The target was a blue light sensor protein from Acinetobacter populi: MKHRLLYVSKAQQAWQTLDPVLMDIISEAVAFNSENNITGVLYYGHGFFVQCLEGDKPVVEHLFYQKILKDPRHHHCEILYAEDIDTLLFDQWSMKFAPVNKNIKDFFEDYHLDEFNPYLLTENTTLPFIHVLAQEPHYEVDSRR

The starting design was a 79-residue minibinder: MSESERERRERRKETRRKIRIMINILKELERQLYEIEEEKRENPEDEEKLAELEEEAREIAELTESNLEMLGELEDELQ

Structure prediction before any mutation:
Amino acid sequence: MKHRLLYVSKAQQAWQTLDPVLMDIISEAVAFNSENNITGVLYYGHGFFVQCLEGDKPVVEHLFYQKILKDPRHHHCEILYAEDIDTLLFDQWSMKFAPVNKNIKDFFEDYHLDEFNPYLLTENTTLPFIHVLAQEPHYEVDSRR
Amino acid sequence: MSESERERRERRKETRRKIRIMINILKELERQLYEIEEEKRENPEDEEKLAELEEEAREIAELTESNLEMLGELEDELQ
Repeated sequence: MKHRLLYVSKAQQAWQTLDPVLMDIISEAVAFNSENNITGVLYYGHGFFVQCLEGDKPVVEHLFYQKILKDPRHHHCEILYAEDIDTLLFDQWSMKFAPVNKNIKDFFEDYHLDEFNPYLLTENTTLPFIHVLAQEPHYEVDSRR
Repeated sequence: MSESERERRERRKETRRKIRIMINILKELERQLYEIEEEKRENPEDEEKLAELEEEAREIAELTESNLEMLGELEDELQ
């Protein structure tokens, strides 16, 4: 059974893009997701994380509840979307940054939300937001086999 | 293989992964800069929009510089 989970969280510190701690987080995610066939996107900006994960339900739930939720490098972790799905929206796992991602900026402006604050997403805006994340161009960041 | 050799191999694998991540970020920054320049051409008389685009380009330049610096450090680790 495939599952899609979107969560938001606040980084432990307002790291700059490419901070060594942030790079460790990204590298660990790339390694795990590649080995476990997890696709999706991790978005970081203004001290916030937003991540959409797709994959086998037991694997996605294990990743979230046993690793992500327990990670001290962020806090206030909140699930905004968790559904069993038939069709994947993401064909790989990728990383995005809020300050330079026009489509995400436009989404928040179009829905009259404050500048990038993902805790303002609601039942009516979360699924449209996931589709915006899925439509973004991305480059492969995982290790090939 | 000794444990020390295994640890060195894993550290080099991690470093190579980070290098690939940095390269992919550079490609994304290049794409976003291209998109910004295209938008400037589409809005040549909209001074407020042009000011926003220049600030976005400055942010991209800062991220590009930081990425190149870290990439250099990671490449040195593989020496």

Two binder helices met the target. The first lay across the target helix bearing Met23, Asp24, Ser27 and Val30, and reached the target's C-terminal loop around Tyr139. The second covered target Thr17 and Leu18 and extended toward target Val100 and Lys105. All structures and effects on binding described here were computed, not measured.

The first mutant carried S66A, at a serine on the second helix that only grazed target Leu18. Following this edit, the predicted complex was about equally stable. Alanine grazed the same leucine, suggesting that the hydroxyl had contributed little here. The edit was not kept, and the starting design remained the parent sequence, the best design so far and the basis for further edits.

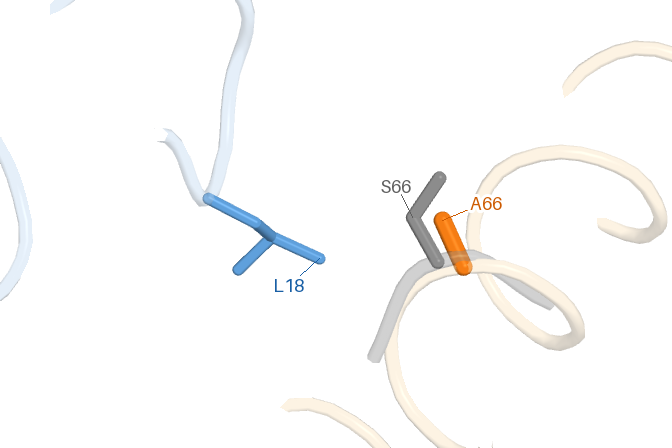
S66A beside target Leu18, with the old side chain in gray, the new one in orange and the target in blue. Throughout, dashed lines are the polar contacts of just the one model drawn; the text counts only contacts that most of the models share.

I21W, N24V and E39N were made together on the first helix. Binder Ile21 sat against target Met23, Ile26, Ser27 and Val30. Binder Asn24 touched target Tyr139 and Val141 and hydrogen-bonded to the backbone of target Glu140, while binder Glu39 brushed target Lys102. The combination compromised predicted affinity and was dropped. No reliable binding pose emerged. Tryptophan may have been too bulky, and a valine side chain cannot hydrogen-bond, but neither effect was isolated.

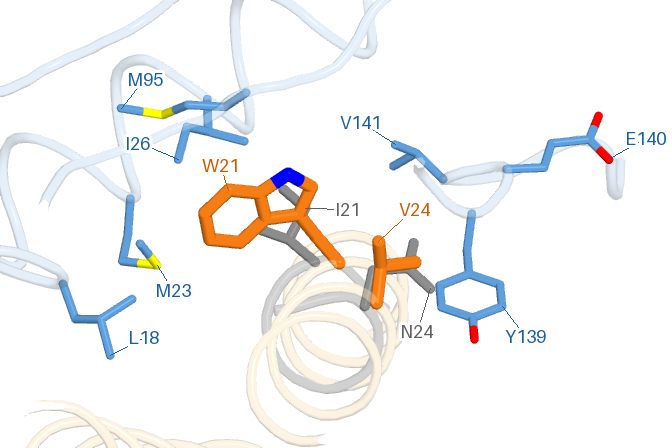
I21W and N24V among target Leu18, Met23, Ile26, Met95 and Tyr139 to Val141.

N67D changed a second-helix asparagine that rested on target Leu18. With this edit, expected affinity rose, and the mutant became the parent sequence. Aspartate kept the leucine contact. Elsewhere, binder Lys18, Leu63 and Ser66 gained contacts with target Met23, Phe97 and Thr17, respectively, while binder Ile25 left target Phe97. The new charge had no evident partner, so the benefit may have come from a small resettling of the helices.

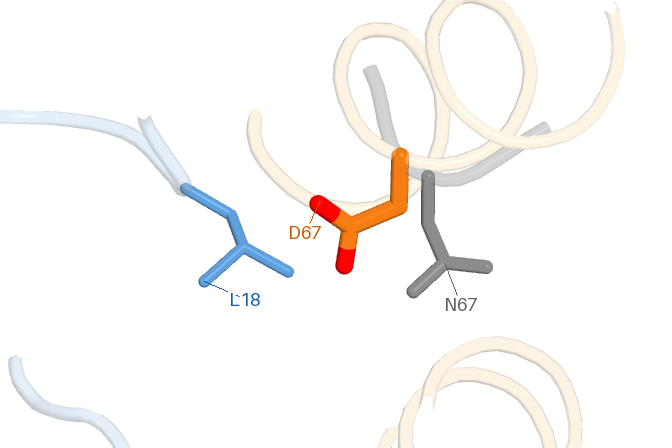
N67D beside target Leu18.

The next mutant combined R17D, E28L and E56A. Binder Arg17 hydrogen-bonded to target Ser27 and lay along target Val30 and Ala31, binder Glu28 touched target Tyr139, and binder Glu56 skimmed target Val100. Modeling suggested that the binder lost a great deal of affinity, and the edits were discarded. It could not be placed with confidence. Replacing a long, positive arginine with a short acid was a plausible cause, though the other edits may have contributed.

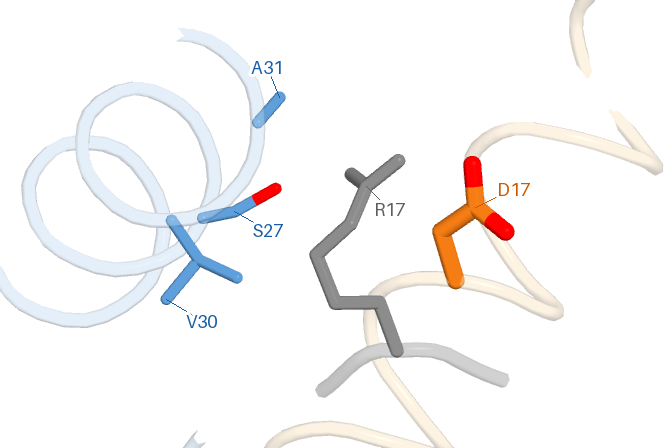
R17D beside target Ser27, Val30 and Ala31.

M70F altered a second-helix methionine lying against target Leu18, Asp19, Pro20 and Met23. Following the edit, the modeled complex was more stable, and it was carried forward. Phenylalanine covered target Leu18, Pro20 and Met23, a nonpolar patch that probably suited a rigid hydrophobic ring. Binder Arg20 also gained a salt bridge to target Asp142, and binder Ile25 reached target Met95.

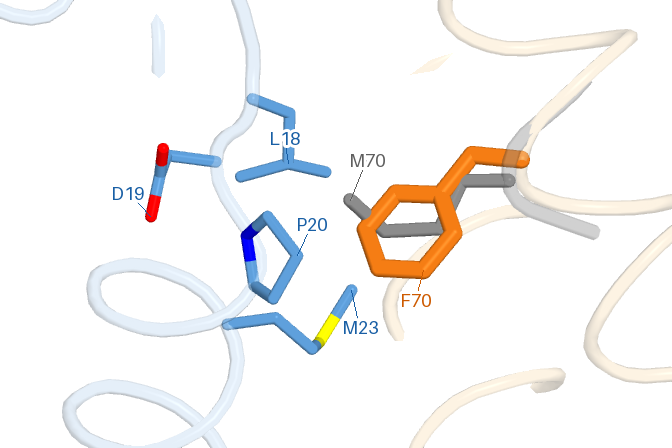
M70F with target Leu18, Asp19, Pro20 and Met23.

L29R replaced a first-helix leucine that made no consistent contact with the target. The mutation left predicted affinity about the same and was not adopted. Arginine only skimmed target Phe97, Ala98 and Pro99. Binder Gln32 traded its contact with target Val100 for a hydrogen bond to the backbone of target Pro99, while the newly gained contacts of binder Arg20 and Ile25 disappeared. Gains and losses may have canceled.

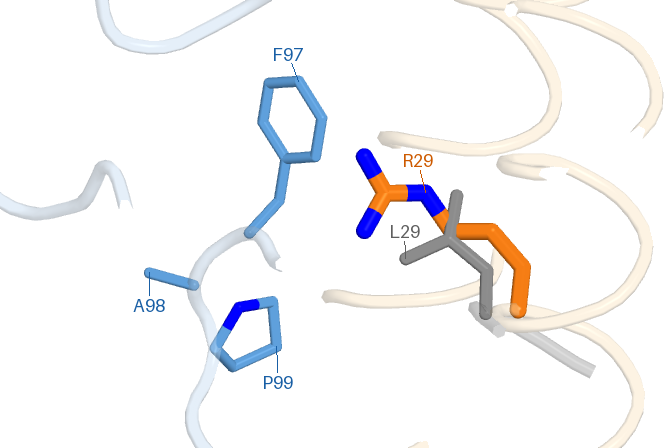
L29R near target Phe97, Ala98 and Pro99.

F70N put a small amide in place of the binder ring covering target Leu18, Pro20 and Met23. With asparagine there, expected affinity fell, so phenylalanine stayed. Only a faint contact with target Leu18 remained at this position, presumably because the side chain was too short and polar to cover the patch.

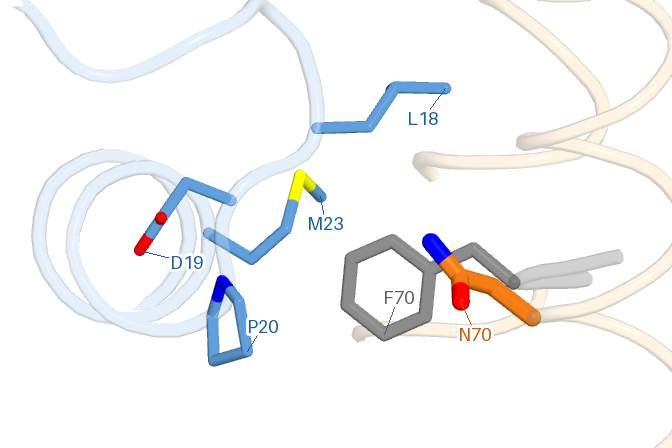
F70N with target Leu18, Asp19, Pro20 and Met23.

E14Q neutralized a first-helix glutamate that sat close to another negative charge, target Asp24. Modeling suggested that the binder lost affinity, and the edit was rejected. Glutamine scarcely reached target Ser27, and a salt bridge between binder Arg31 and target Glu136 disappeared. Relieving repulsion would ordinarily help, so the local contacts did not explain this result.

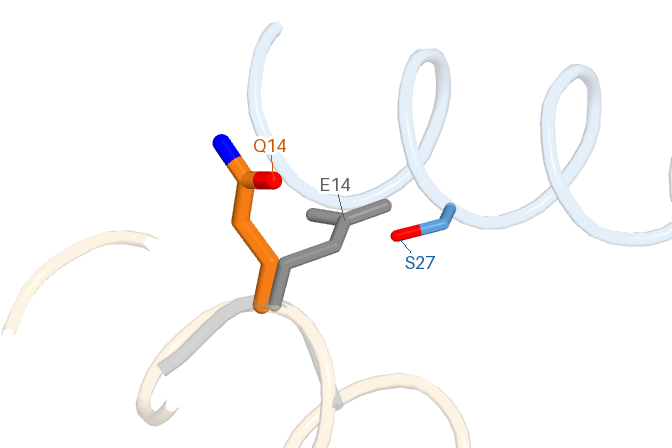
E14Q near target Ser27.

Q32N shortened a first-helix glutamine that leaned on target Val100. Following this edit, the computed complex was less stable, and the parent sequence stood. Asparagine still touched the valine and even hydrogen-bonded to its backbone. However, binder Arg31 came near the similarly charged target Lys96, binder Phe70 left target Pro20, and binder Arg20 lost its salt bridge. In this background, the new bond may have come at the expense of the wider fit.

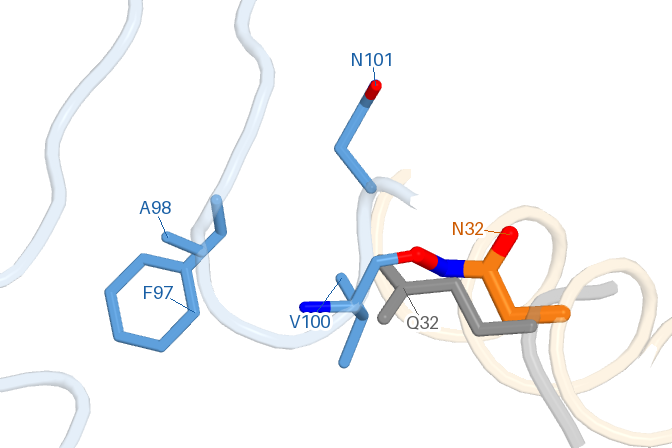
Q32N among target Phe97, Ala98, Val100 and Asn101.

E56D shortened a second-helix glutamate that touched target Val100 and formed a salt bridge with target Lys105. The mutation spared predicted affinity but was not kept. Aspartate preserved both interactions, and binder Glu59 picked up target Pro99. Either acid apparently had enough reach for the flexible lysine.

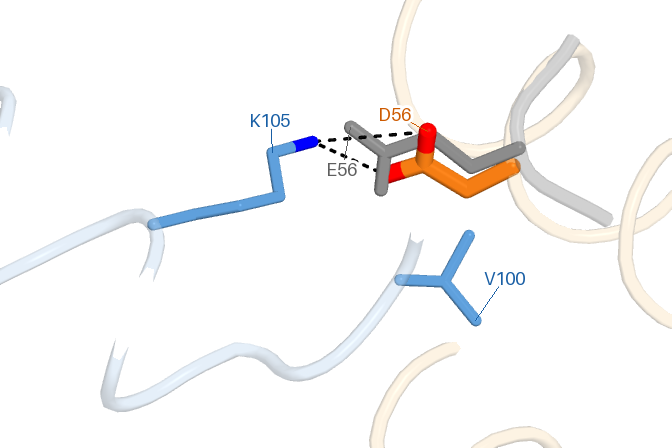
E56D with target Val100 and Lys105.

E28I replaced a first-helix glutamate lying near the negatively charged target Glu136. With isoleucine in the binder, expected affinity fell, and the edit was set aside. The new side chain met target Tyr139, but binder Lys27 lost that tyrosine, and binder Arg20 and Arg31 lost their salt bridges. The added nonpolar contact seemingly did not repay the disturbance around it.

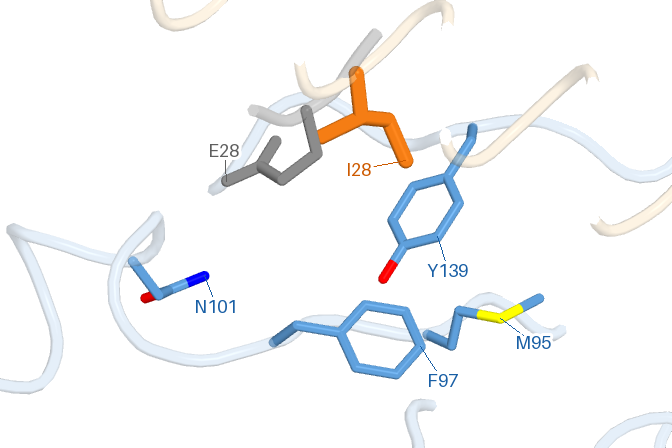
E28I among target Met95, Phe97, Asn101 and Tyr139.

F70H exchanged the binder's phenyl ring over target Leu18, Pro20 and Met23 for an imidazole. Modeling suggested a large loss of affinity, and phenylalanine was retained. Histidine made only glancing contact with target Leu18 and Met23, while binder Ile25 and Leu63 lost target Met95 and Phe97, respectively. Aromaticity alone appeared insufficient, probably because this patch needed a nonpolar partner.

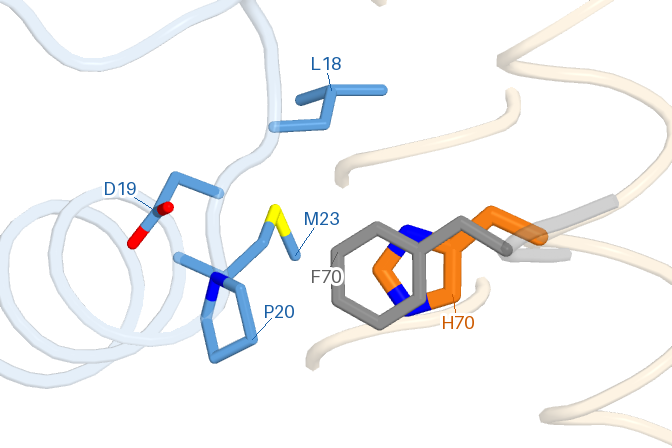
F70H with target Leu18, Asp19, Pro20 and Met23.

E14L placed a hydrophobic residue where binder Glu14 had approached target Asp24. Following the edit, the predicted complex was far less stable, and glutamate stayed. Leucine hardly touched target Ser27, binder Arg17 lost its hydrogen bond to that serine, and binder Arg31 lost its salt bridge. The glutamate may have helped orient the basic residues one turn along its own helix, although the contacts did not establish this.

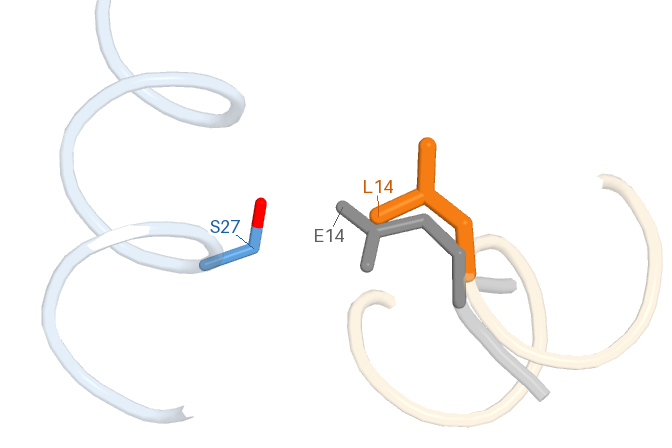
E14L near target Ser27.

L63Y enlarged a second-helix leucine nestled against target Thr17, Phe97 and Pro99. The mutation compromised predicted affinity and was dropped. Tyrosine kept those partners and hydrogen-bonded to the backbone of target Gln16, and binder Ser66 bonded to target Thr17. Yet binder Gln32 left target Val100 and binder Arg20 lost its salt bridge, so accommodating the ring may have shifted the other helix.

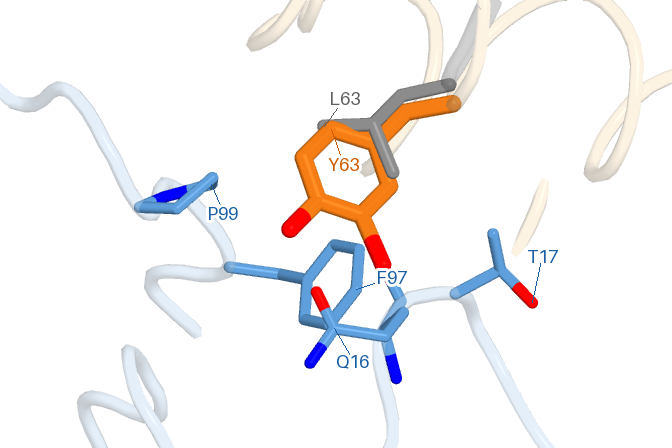
L63Y among target Gln16, Thr17, Phe97 and Pro99.

R20A, E28Q and L29R were combined on the first helix. Binder Arg20 had paired with target Asp142, binder Glu28 lay near target Glu136, and binder Leu29 had no regular partner. With these edits, expected affinity rose, and all three entered the parent sequence. Binder Gln28 hydrogen-bonded to the backbone of target Met95, while binder Ala20 and Arg29 only brushed the target. Binder Asn24 gained contacts with target Met95 and Val141 and a bond to the backbone of target Tyr139. Replacing a repelled acid with a bonding amide was a plausible benefit, and L29R alone had been neutral, but no single edit could be credited.

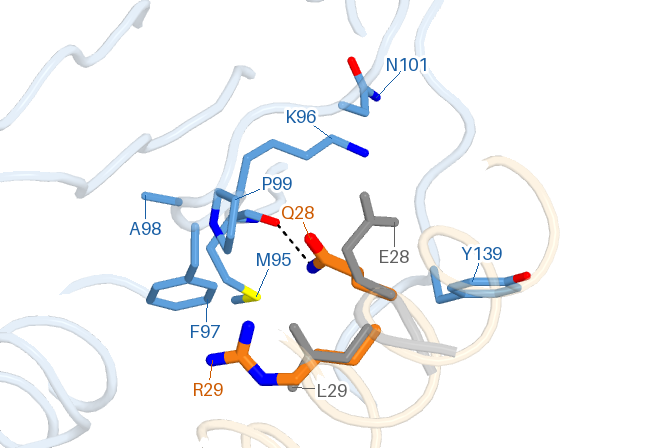
E28Q and L29R with target Met95 to Pro99, Asn101 and Tyr139.

F70N was then tried in this new background, where binder Phe70 lay on target Leu18 and Met23. Modeling suggested that the binder lost affinity, and the ring was kept. Asparagine again barely reached the leucine. No other contacts changed, which pointed more directly to lost hydrophobic packing as the cause.

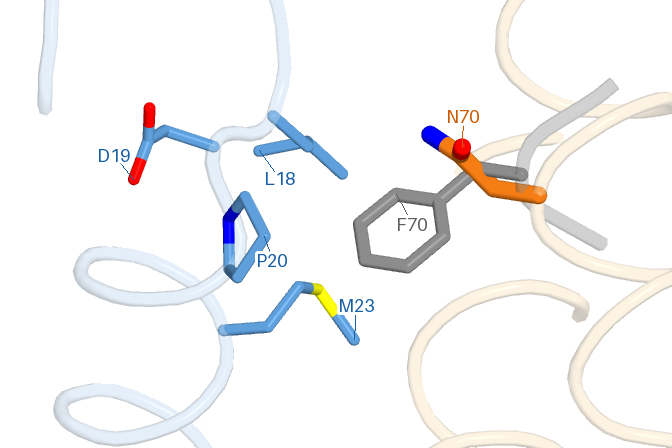
F70N beside target Leu18, Asp19, Pro20 and Met23.

L63F, S66T and F70M changed the second helix together. Binder Leu63 touched target Thr17 and Pro99, binder Ser66 touched the same threonine, and binder Phe70 covered target Leu18 and Met23. Following these edits, the modeled complex was less stable, and none was kept. Binder Phe63 added target Ala98 and binder Thr66 held its contact, but binder Met70 missed target Met23. That fitted the earlier preference for phenylalanine at position 70, though a ring at position 63 could also have been costly.

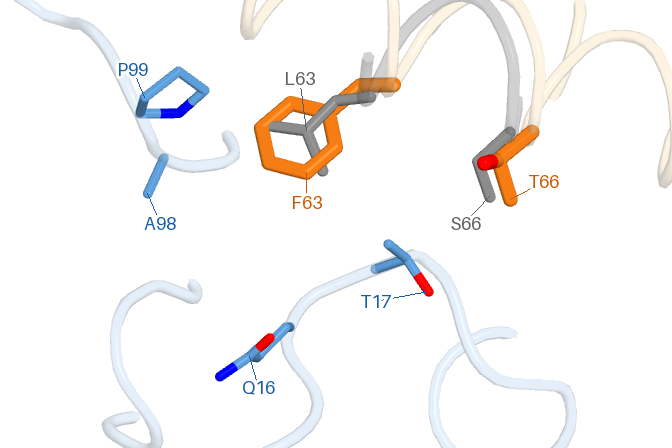
L63F and S66T with target Gln16, Thr17, Ala98 and Pro99.

K18I replaced a first-helix lysine that lay along target Met23 and Ser27 and formed a salt bridge with target Asp24. The mutation severely compromised predicted affinity and was rejected. No dependable pose was found, leaving the new contacts unknown. Lysine offers both a long nonpolar stem and a charged tip, and the shorter, branched isoleucine probably could not fill that double role.

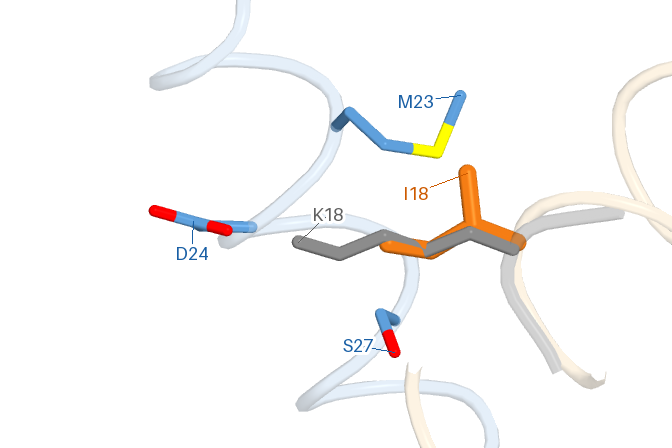
K18I laid onto the parent's pose, with target Met23, Asp24 and Ser27.

Another mutant combined Q32N, E35L and E59M. Binder Gln32 hydrogen-bonded to the backbone of target Pro99, binder Glu35 grazed target Asn101, and binder Glu59 rested on that same proline. With these edits, expected affinity held steady, and the parent sequence was unchanged. Binder Asn32 kept the bond and binder Leu35 settled against target Asn101, but binder Met59 made no lasting contact. Q32N alone had been unfavorable earlier, so its companions or the altered background may have offset its cost.

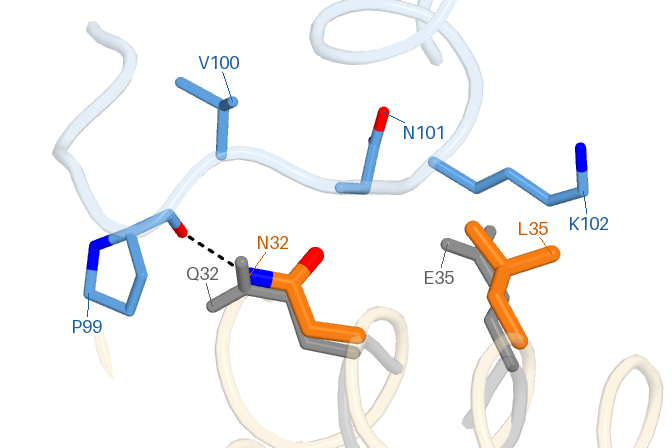
Q32N and E35L with target Pro99, Val100, Asn101 and Lys102.

The best design carried R20A, E28Q, L29R, N67D and M70F. It had a confidently modeled interface and was predicted to bind far better than the starting design: MSESERERRERRKETRRKIAIMINILKQRERQLYEIEEEKRENPEDEEKLAELEEEAREIAELTESDLEFLGELEDELQ

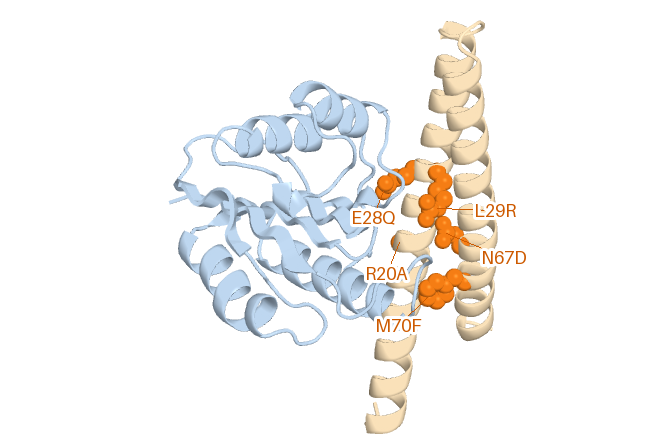
The whole final complex, with the target in pale blue, the binder in pale orange and side chains that differ from the start as orange spheres.

Overall, the predictions favored a binder that covered the target's Leu18 and Met23 patch with nonpolar side chains. Phenylalanine served best at binder position 70, accompanied by binder Ile21, Met22 and Ile25, none of which was varied alone. Along the target helix, the preferred designs kept binder Lys18 paired with target Asp24, binder Arg17 bonded to target Ser27, and binder Glu14 despite its apparent charge conflict. They also had amides at binder positions 24, 28 and 32 that bonded to the target backbone, leucine at 63 and aspartate at 67. Either acid sufficed at binder position 56, opposite target Lys105.

The predictions disfavored polar residues at binder position 70, tyrosine at 63, isoleucine at 18 or 28, and glutamine or leucine at 14. The salt bridge from binder Arg20 was dispensable in the best combination, and an added hydrogen bond or nonpolar contact did not by itself ensure higher predicted affinity.